Q: What is the target?

A: It is a DUF306 domain-containing protein from Algibacter, possibly just one domain of it. The binder is an antibody Fv.

Q: Here is the target sequence: MKILSTLLFAMLVITSCGNKPNAEKLSGEFHIISLDQNSELPKNLTITFDAETKKISGFSGCNNFFGSFTVTDGVLQFGQMGSTRKMCAGDANKIETEMLQMLSKVNTFSFENDTLNLKVDDAILLKAKK

And here is the starting design: VH: QVQLQESGPGLVAPSQSLSITCTVSGFSLTSYIVNWVRQPPGKGLEWLGMIDAYGITDYNSALKSRLSISKDNSKSQVFLKMNSLHTDDTARYYCAREDDSAMDYWGQGTTLTVSS VL: DIVLTQSPASLSASVGETVTITCRASGNVFDLVAWYQQKQGKSPQLLVYYADNLEDGVPSRFSGSGSGTQYSLKINSLQPEDFGSYYCQHGVTDPFTFGGGTKLEIK

Computed backbone of the complex, before any changes:
């Protein structure tokens, strides 16, 4: 009975150590290449991470946005966001709304090579690259 | 020429409601954000809220339960309503056009006195 | 809410002096800072937007500066018409807020 409990604990520890997201790579400007599998996006959608201040900024299609982020044990959370308040024609405001709504849901991230995946649990909400 | 002009009741009793109209000219309400700002006598400026080109509103969190902003694009009018007035609501009320997160044109303001 | 702390609250200066008014934000406002002048009995007038851009028609003796949480309005060679109140304002998050104001009196 004691031996079985020890093996289960060791397996959980090994799993926890094997796949930490690299939070130090959350730095610099990333260009959004997809929103929830939509790759037909305006150019210049961006998010920039300042790893020293834990601030973000970017362009969401019509407005610039700003905020903060925290990373604790692989959990990524964005704080309350602000933005400029320009009014734009066409689909720009719709794409802005979609991007900002997806950012608000993010709780983790991963990197695949140089591609940043912003995720809710296992679901990728946004992909971005430098 | 861009112009904004506020009109309101002047004097209102406590617990009543306020309705102020901002009439604009020289620009379209479908292209600009309009903000409401008040200033109590001898005091500073306080942002109340805004309405954007699509009719989306936002409000000062301390006052939001009492405020309502609406507009009529065809009449070039923006409306501020405030319920449950108290004497602390005595102020000069302004509407102002916003461009790029700054208020570039202001009305002359209208004074509201809340007194019994 | 982001709080703007303006200093000084009041200021007396002579014509020809240079004065500086400061605005400290409780959080980063990303240079979305505007400055307004309000002469007594008049509506506010925009002086500076995006921290350092002068509104058209504003005299070049006015300038804005700053970044992050610290911003300033500078008036070089103060003129008699510059007396009044000055307000900073941020535009990054709702609600927009104003600083408490600075009353500038000319000696």
């Amino acid at each position: 009975m004691k031996i079985l409990s020890t093996l289960l604990f060791a397996m959980l520890v090994i799993t926890s150590c094997g796949n930490k997201p690299n939070a130090e790579k959350l730095s610099g400007e990333f260009h959004i290449i997809s929103l929830d599998q939509n790759s037909e996006l305006p150019k210049n959608l961006t998010i920039t991470f300042d790893a020293e201040t834990k601030k973000i900024s970017g362009f969401s299609g019509c407005n610039n946005f700003f905020g903060s982020f925290t990373v604790t044990d692989g959990v990524l959370q964005f704080g309350q966001m602000g933005s400029t308040r320009k009014m734009c024609a066409g689909d720009a405001n719709k794409i802005e709304t979609e991007m900002l709504q997806m950012l608000s849901k993010v709780n983790t991230f991963s990197f695949e090579n140089d591609t940043l995946n912003l995720k809710v649990d296992d679901a990728i909400l946004l992909k971005a690259k430098k | 020429q861009v112009q904004l002009q506020e009109s309101g009741p002047g004097l209102v009793a406590p617990s009543q409601s306020l309705s102020i109209t901002c009439t604009v000219s020289g620009f379209s309400l479908t292209s600009y954000i309009v903000n409401w700002v008040r200033q109590p006598p001898g005091k500073g400026l306080e942002w109340l809220g805004m309405i954007d080109a699509y009719g989306i509103t936002d409000y000062n969190s301390a006052l939001k339960s009492r405020l309502s902003i609406s507009k009529d694009n065809s009449k070039s009018q923006v409306f501020l309503k405030m319920n449950s007035l108290h004497t602390d609501d005595t102020a000069r009320y302004y509407c102002a056009r916003e461009d790029d997160s700054a208020m570039d044109y202001w009305g002359q303001g209208t004074t509201l006195t809340v007194s019994s | 809410d982001i709080v703007l702390t303006q200093s000084p609250a009041s200021l007396s200066a002579s014509v020809g002096e240079t004065v500086t008014i400061t605005c400290r934000a409780s959080g980063n406002v990303f240079d979305l800072v505007a400055w307004y002048q309000q002469k007594q009995g008049k509506s506010p007038q925009l002086l500076v937007y995006y921290a350092d851009n002068l509104e058209d028609g504003v005299p070049s003796r006015f300038s804005g500066s700053g970044s992050g949480t610290q911003y300033s309005l500078k008036i070089n060679s103060l003129q008699p018409e510059d007396f009044g109140s000055y307000y900073c304002q941020h535009g990054v998050t709702d609600p927009f807020t104003f600083g408490g104001g600075t009353k500038l009196e000319i000696k």

Where is the site?

A: It centres on the target loop from Q80 to C88, with strand residues K55, I56, F66 and G67 and helix residue N93. Numbering is sequential along each chain, rather than by an antibody scheme. All structures and binding outcomes here come from computation, not measurement. The starting design cannot be placed on the target with confidence.

Q: What does round one, light-chain V92F in CDR-L3, do?

A: Predicted affinity is higher, making this the current lead. The complex now has a credible pose, in which F92 rests against target F66, M81 and G82 and forms a backbone-to-backbone hydrogen bond with S83. The ring probably covers a hydrophobic patch that valine is too short to fill.

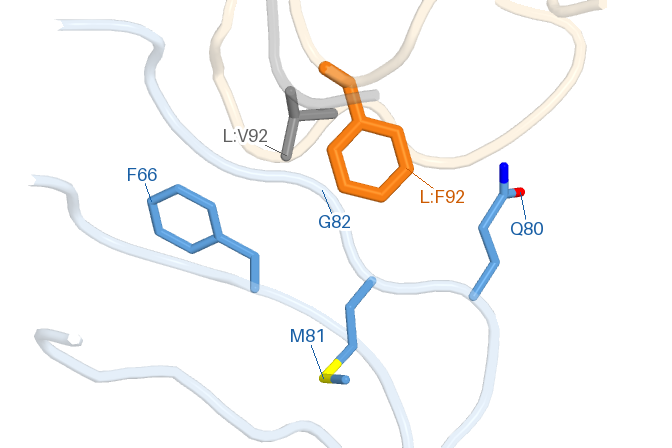
Light-chain V92F near target F66, Q80, M81 and G82, with the old side chain gray, the new one orange and target residues blue. Throughout, dashed lines are the polar contacts of just the one model drawn; the text goes by what most predictions agree on, which may be fewer bonds.

Q: Round two is heavy-chain I33W/N35R/D100P/S101D, in CDR-H1 and CDR-H3. How does it fare?

A: It scores below the current lead and is dropped. In the lead, I33 lies against target R85 and M87, D100 against K86, and N35 and S101 graze the same loop. The variant has no reliable pose. Extra bulk or a positive charge near R85 could be responsible, but no substitution is isolated.

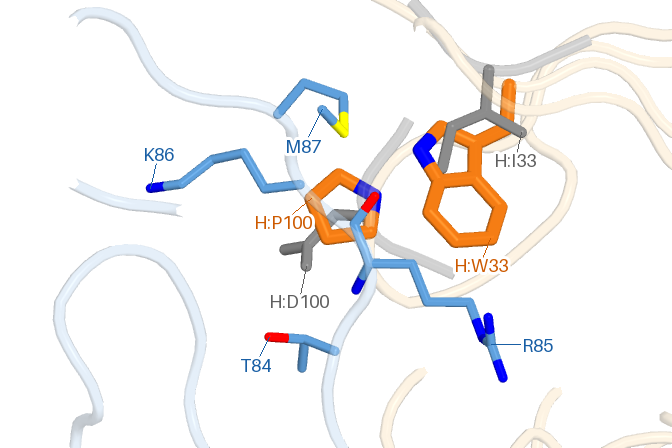
Heavy-chain I33W and D100P beside target T84, R85, K86 and M87.

Q: And light-chain G91L, in CDR-L3?

A: Predicted binding is stronger, so it is kept. Glycine only brushes target S83, while leucine brushes R85 too, and light-chain D94 loses its salt bridge to R85. These contacts hardly explain the gain, though replacing a flexible glycine may steady the CDR.

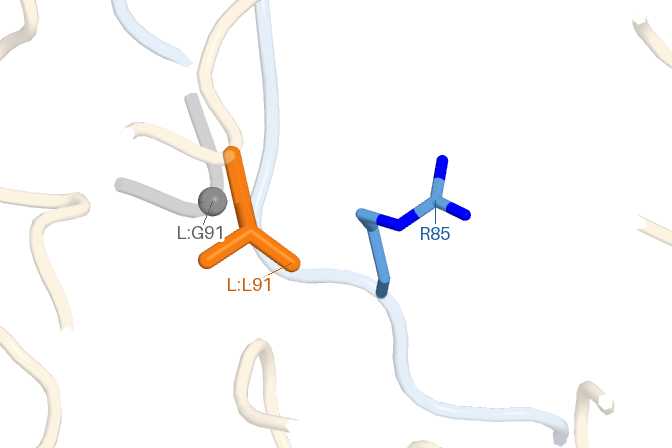
Light-chain G91L with target R85.

Q: What about heavy-chain I56K, in CDR-H2?

A: It scores above the current lead and replaces it. Neither isoleucine nor lysine holds a lasting contact with the target, so the interface offers no direct explanation.

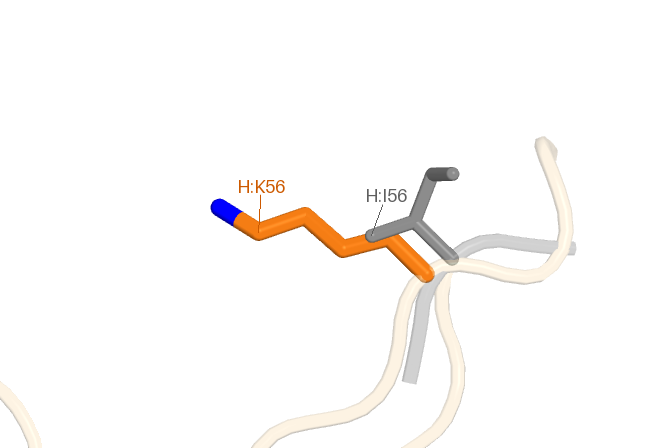
Heavy-chain I56K, with no target residue near enough to draw.

Q: Round five makes heavy-chain M103F, in CDR-H3. What happens?

A: Predicted affinity is about the same, and methionine stays. Neither side chain engages the target consistently, so this is an exchange of hydrophobic residues outside the contact surface.

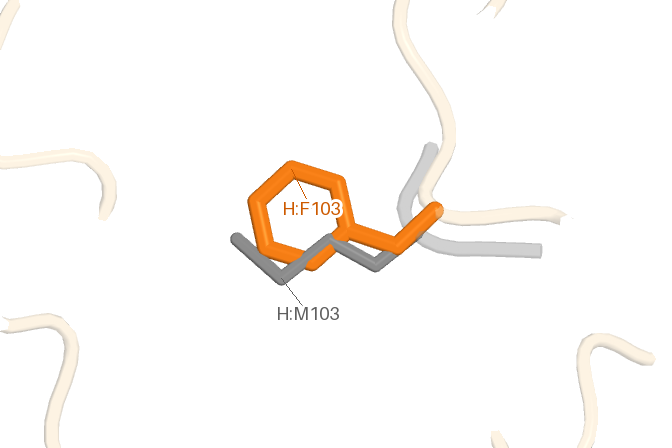
Heavy-chain M103F, with no target residue within drawing range.

Q: How does light-chain T93I, in CDR-L3, compare?

A: It scores level with the current lead and is not adopted. Threonine sits against target Q80, whereas isoleucine skims Q80, M81 and G82. A firmer contact seems to be traded evenly for a broader, lighter one.

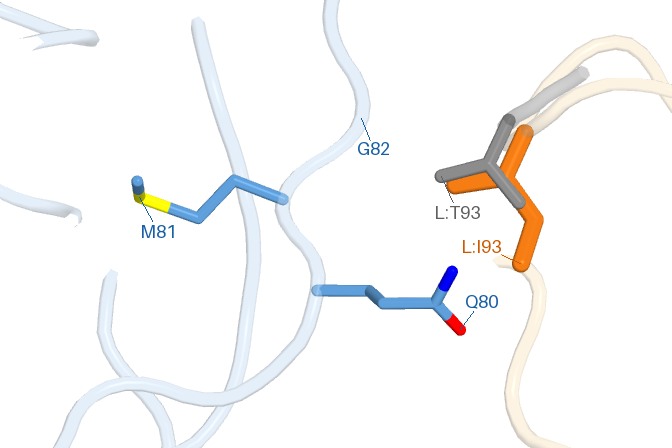
Light-chain T93I beside target Q80, M81 and G82.

Q: Round seven combines heavy-chain I33V/S101N with light-chain F30Y/L32K. What is the result?

A: Predicted binding is far weaker, and the set is discarded. In the lead, heavy-chain I33 meets target R85 and M87, and S101 hydrogen-bonds to the R85 backbone. In CDR-L1, light-chain F30 covers target K55, F66 and G67, and L32 also leans on F66. No dependable pose remains afterwards. A charged lysine against F66 is a plausible culprit, though any of the four could contribute.

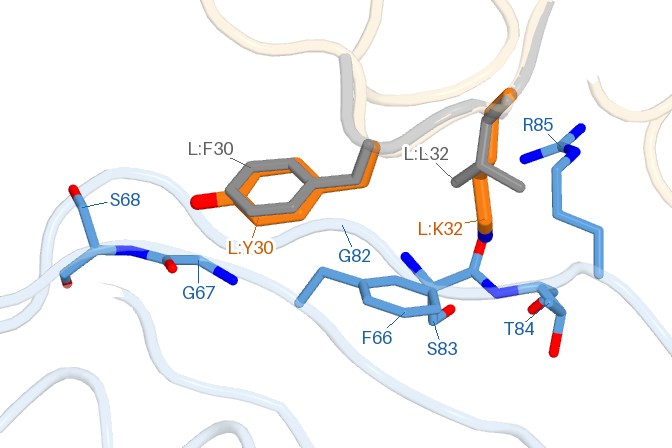
Light-chain F30Y and L32K, laid onto the earlier design's pose, near target F66, G67, S68 and G82 to R85.

Q: What comes of heavy-chain D99P with light-chain F30W/T93I/D94N?

A: Predicted affinity is higher, and all four carry forward. In CDR-H3, P99 lightly meets target R85 and K86 where aspartate had no stable contact, and neighbouring D100 gains a hydrogen bond to the R85 backbone. Light-chain W30 covers K55, F66 and G67 as phenylalanine did, I93 again skims Q80 to G82, and N94 gives up a faint touch on Q80. Proline may shape CDR-H3 and tryptophan offers more surface, but the credit cannot be divided. T93I alone made no difference.

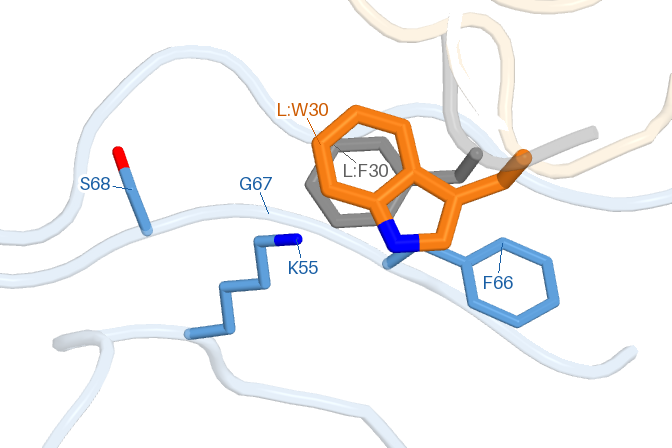
Light-chain F30W beside target K55, F66, G67 and S68.

Q: Round nine is light-chain F96Y, in CDR-L3. How does it score?

A: It scores about even with the current lead, which stands. Tyrosine keeps the ring against target R85 and adds a hydrogen bond to it, as does heavy-chain N35. Such bonds may only repay the cost of taking polar groups out of water.

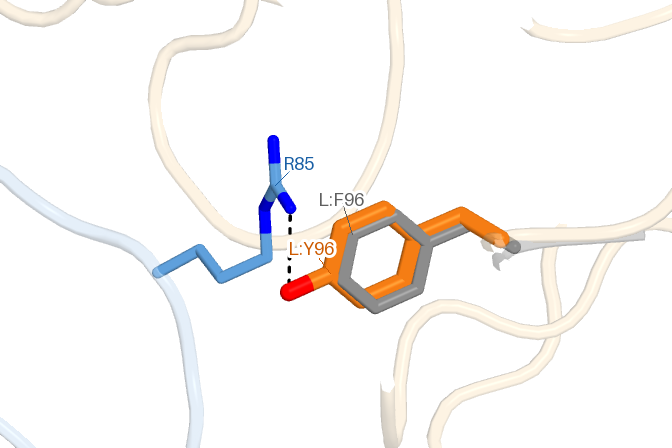
Light-chain F96Y with target R85.

Q: And heavy-chain S101E, in CDR-H3?

A: It scores far below the current lead and is rejected. Glutamate retains serine's hydrogen bond to the target R85 backbone and now presses on T84, while heavy-chain D100 loses its own bond to that backbone. A larger, charged side chain may fit poorly this close to the loop. That would also agree with the losses in the sets containing S101D and S101N.

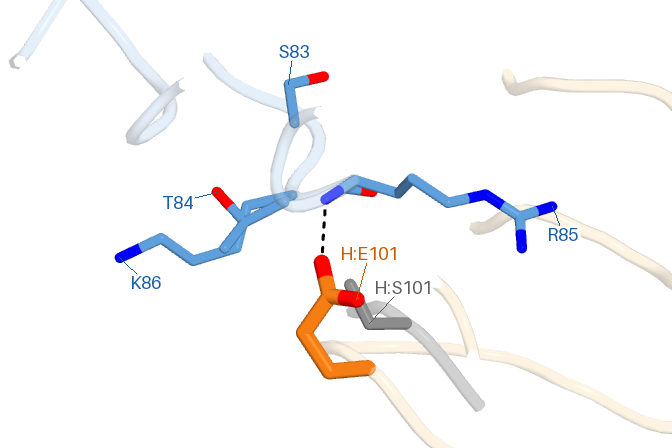
Heavy-chain S101E beside target S83, T84, R85 and K86.

Q: What does heavy-chain S31T with light-chain L32N/I93L do?

A: Predicted affinity is much lower, so none is retained. In CDR-H1, T31 grazes target M87 just as serine did. Light-chain L32 sat firmly on F66, but asparagine merely brushes F66, S83 and T84. Light-chain L93 settles on Q80 instead of skimming Q80 to G82, and heavy-chain D100 loses its bond to the R85 backbone. Poorer hydrophobic cover of F66 is a likely cause, although L32N is not tested alone.

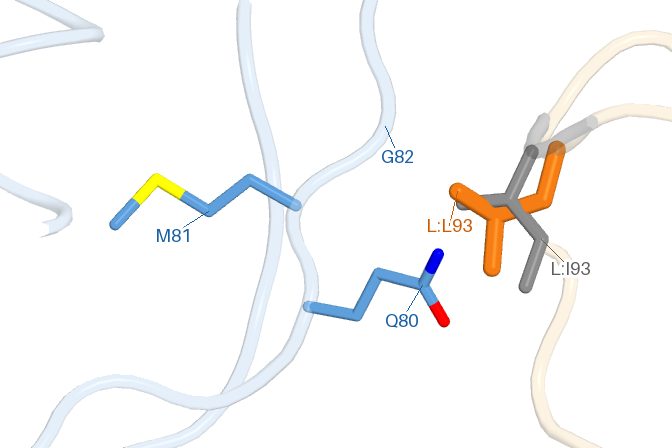
Light-chain I93L near target Q80, M81 and G82.

Q: Round twelve is heavy-chain Y32F, in CDR-H1. What follows?

A: Predicted binding is essentially unchanged, and tyrosine remains. Either ring makes only glancing contact with target M87, so the hydroxyl appears to matter little.

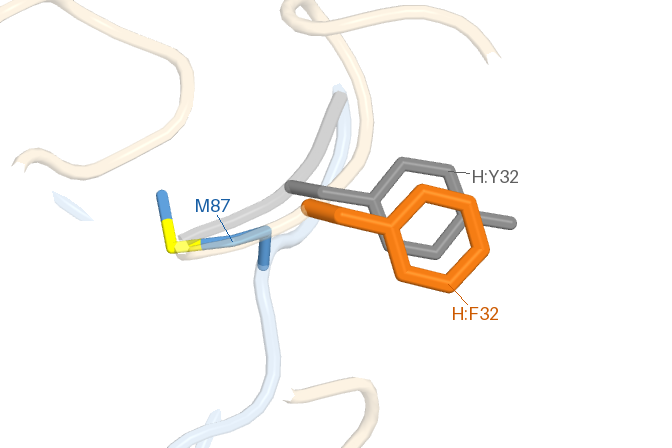
Heavy-chain Y32F with target M87.

Q: How about light-chain W30Y/F92W/I93E?

A: This scores far below the current lead and is set aside. The lead has W30 on target K55, F66 and G67, F92 on F66 and G82, and I93 lightly along Q80 to G82. The variant's placement is too uncertain to read contacts from. Tryptophan may crowd the patch, or glutamate may bring unwelcome charge. Y30 has now appeared in two losing sets, but never alone.

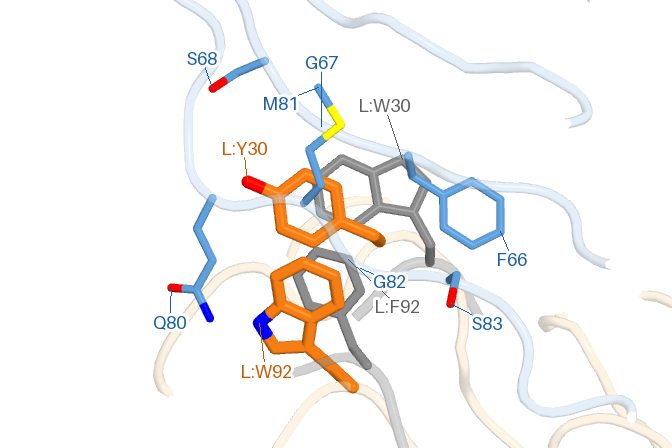
Light-chain F92W and W30Y near target F66, G67, S68 and Q80 to S83.

Q: Round fourteen pairs heavy-chain D58S with light-chain D52S/F96L. How does it do?

A: Predicted binding is stronger, and it becomes the current lead. Heavy-chain position 58 in CDR-H2 and light-chain position 52 in CDR-L2 have no persistent target contact before or after. Light-chain L96 lies against target R85 as phenylalanine did. Elsewhere in the light chain, L32 gains contact with T84, I93 settles onto G82, and F92 regains its backbone bond with S83. Heavy-chain D100 loses its bond to the R85 backbone, so that bond seems dispensable. The smaller leucine may let the light chain sit closer, but removing two negative charges could also matter.

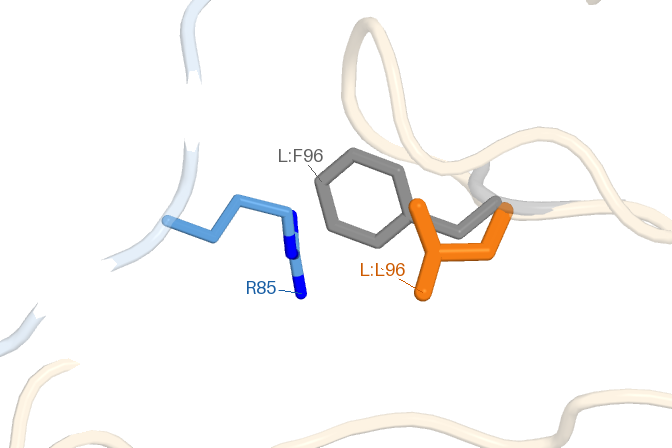
Light-chain F96L with target R85.

Q: What happens with light-chain F92Q, in CDR-L3?

A: Predicted affinity is far lower, so phenylalanine stays. Glutamine keeps the contact with target G82 and the backbone bond with S83, but loses F66. As this is a lone substitution, it strongly suggests that the ring's contact with F66 is what makes this position valuable.

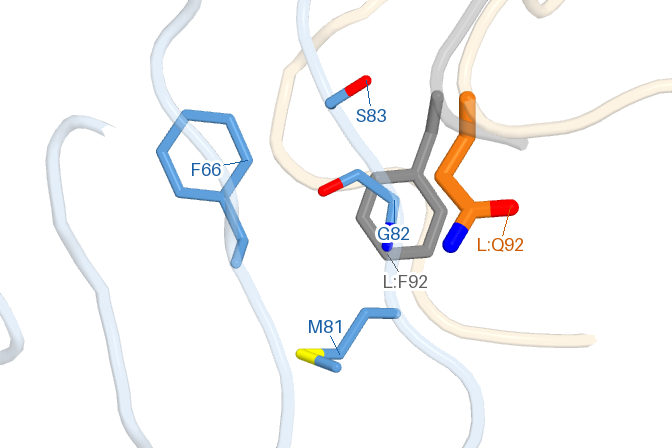
Light-chain F92Q beside target F66, M81, G82 and S83.

Q: And heavy-chain Y54M, in CDR-H2?

A: It scores roughly the same as the current lead and is not taken up. Tyrosine lies against target M87 and N93 and hydrogen-bonds to N93 and the C88 backbone. Methionine keeps only the packing against N93, so the other contacts apparently add little on balance.

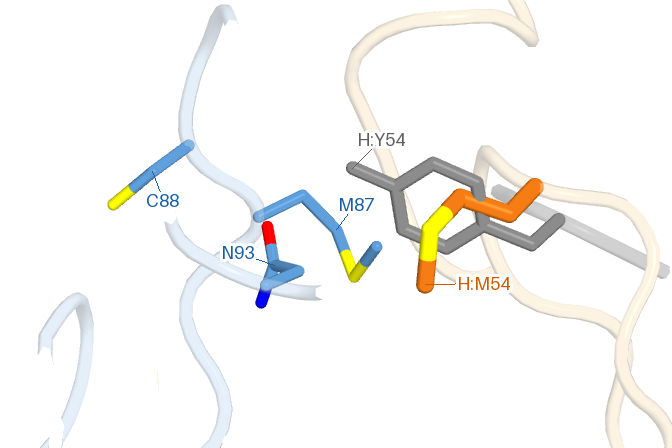
Heavy-chain Y54M near target M87, C88 and N93.

Q: Which design is best overall?

A: The round-fourteen design, which carries heavy-chain I56K/D58S/D99P and light-chain F30W/D52S/G91L/V92F/T93I/D94N/F96L. Its predicted binding is far stronger than the start's, and its interface is modelled with confidence.

Its sequence is: VH: QVQLQESGPGLVAPSQSLSITCTVSGFSLTSYIVNWVRQPPGKGLEWLGMIDAYGKTSYNSALKSRLSISKDNSKSQVFLKMNSLHTDDTARYYCAREPDSAMDYWGQGTTLTVSS VL: DIVLTQSPASLSASVGETVTITCRASGNVWDLVAWYQQKQGKSPQLLVYYASNLEDGVPSRFSGSGSGTQYSLKINSLQPEDFGSYYCQHLFINPLTFGGGTKLEIK

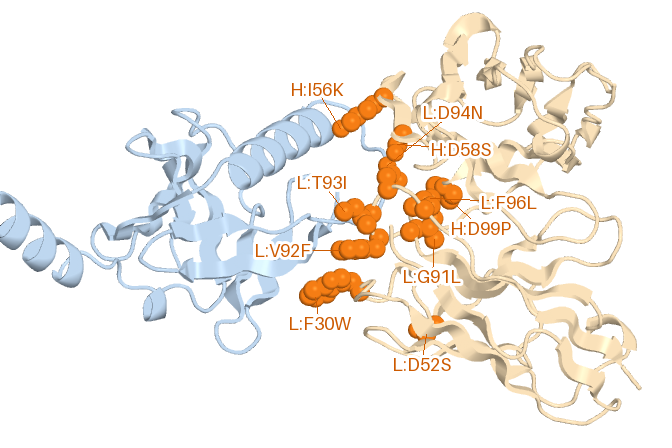
The whole final complex, with the target pale blue, the binder pale orange and side chains that differ from the start as orange spheres.

Q: What does this target want from a binder?

A: The predictions favor hydrophobic cover for target F66. Phenylalanine at light-chain 92 has the clearest support, with its backbone bonded to target S83. Beside it, the leads use phenylalanine or tryptophan at light-chain 30 and leucine at 32.

Target R85 is the other focus. It forms a salt bridge with heavy-chain E98 and a hydrogen bond with light-chain N94, and is flanked by hydrophobic heavy-chain I33 and light-chain L96. A small serine at heavy-chain 101 bonds to its backbone. Heavy-chain I33, D52, A53 and Y54 surround target M87, though methionine serves about as well at 54. Light-chain L91 and heavy-chain K56 are also favored, for reasons the contacts leave open.

The predictions argue against glutamine at light-chain 92 and glutamate at heavy-chain 101. Less certainly, since the evidence comes from combined substitutions, they disfavor polar residues at light-chain 32, tyrosine at light-chain 30 and resizing heavy-chain I33. Extra hydrogen bonds alone do not promise higher predicted affinity.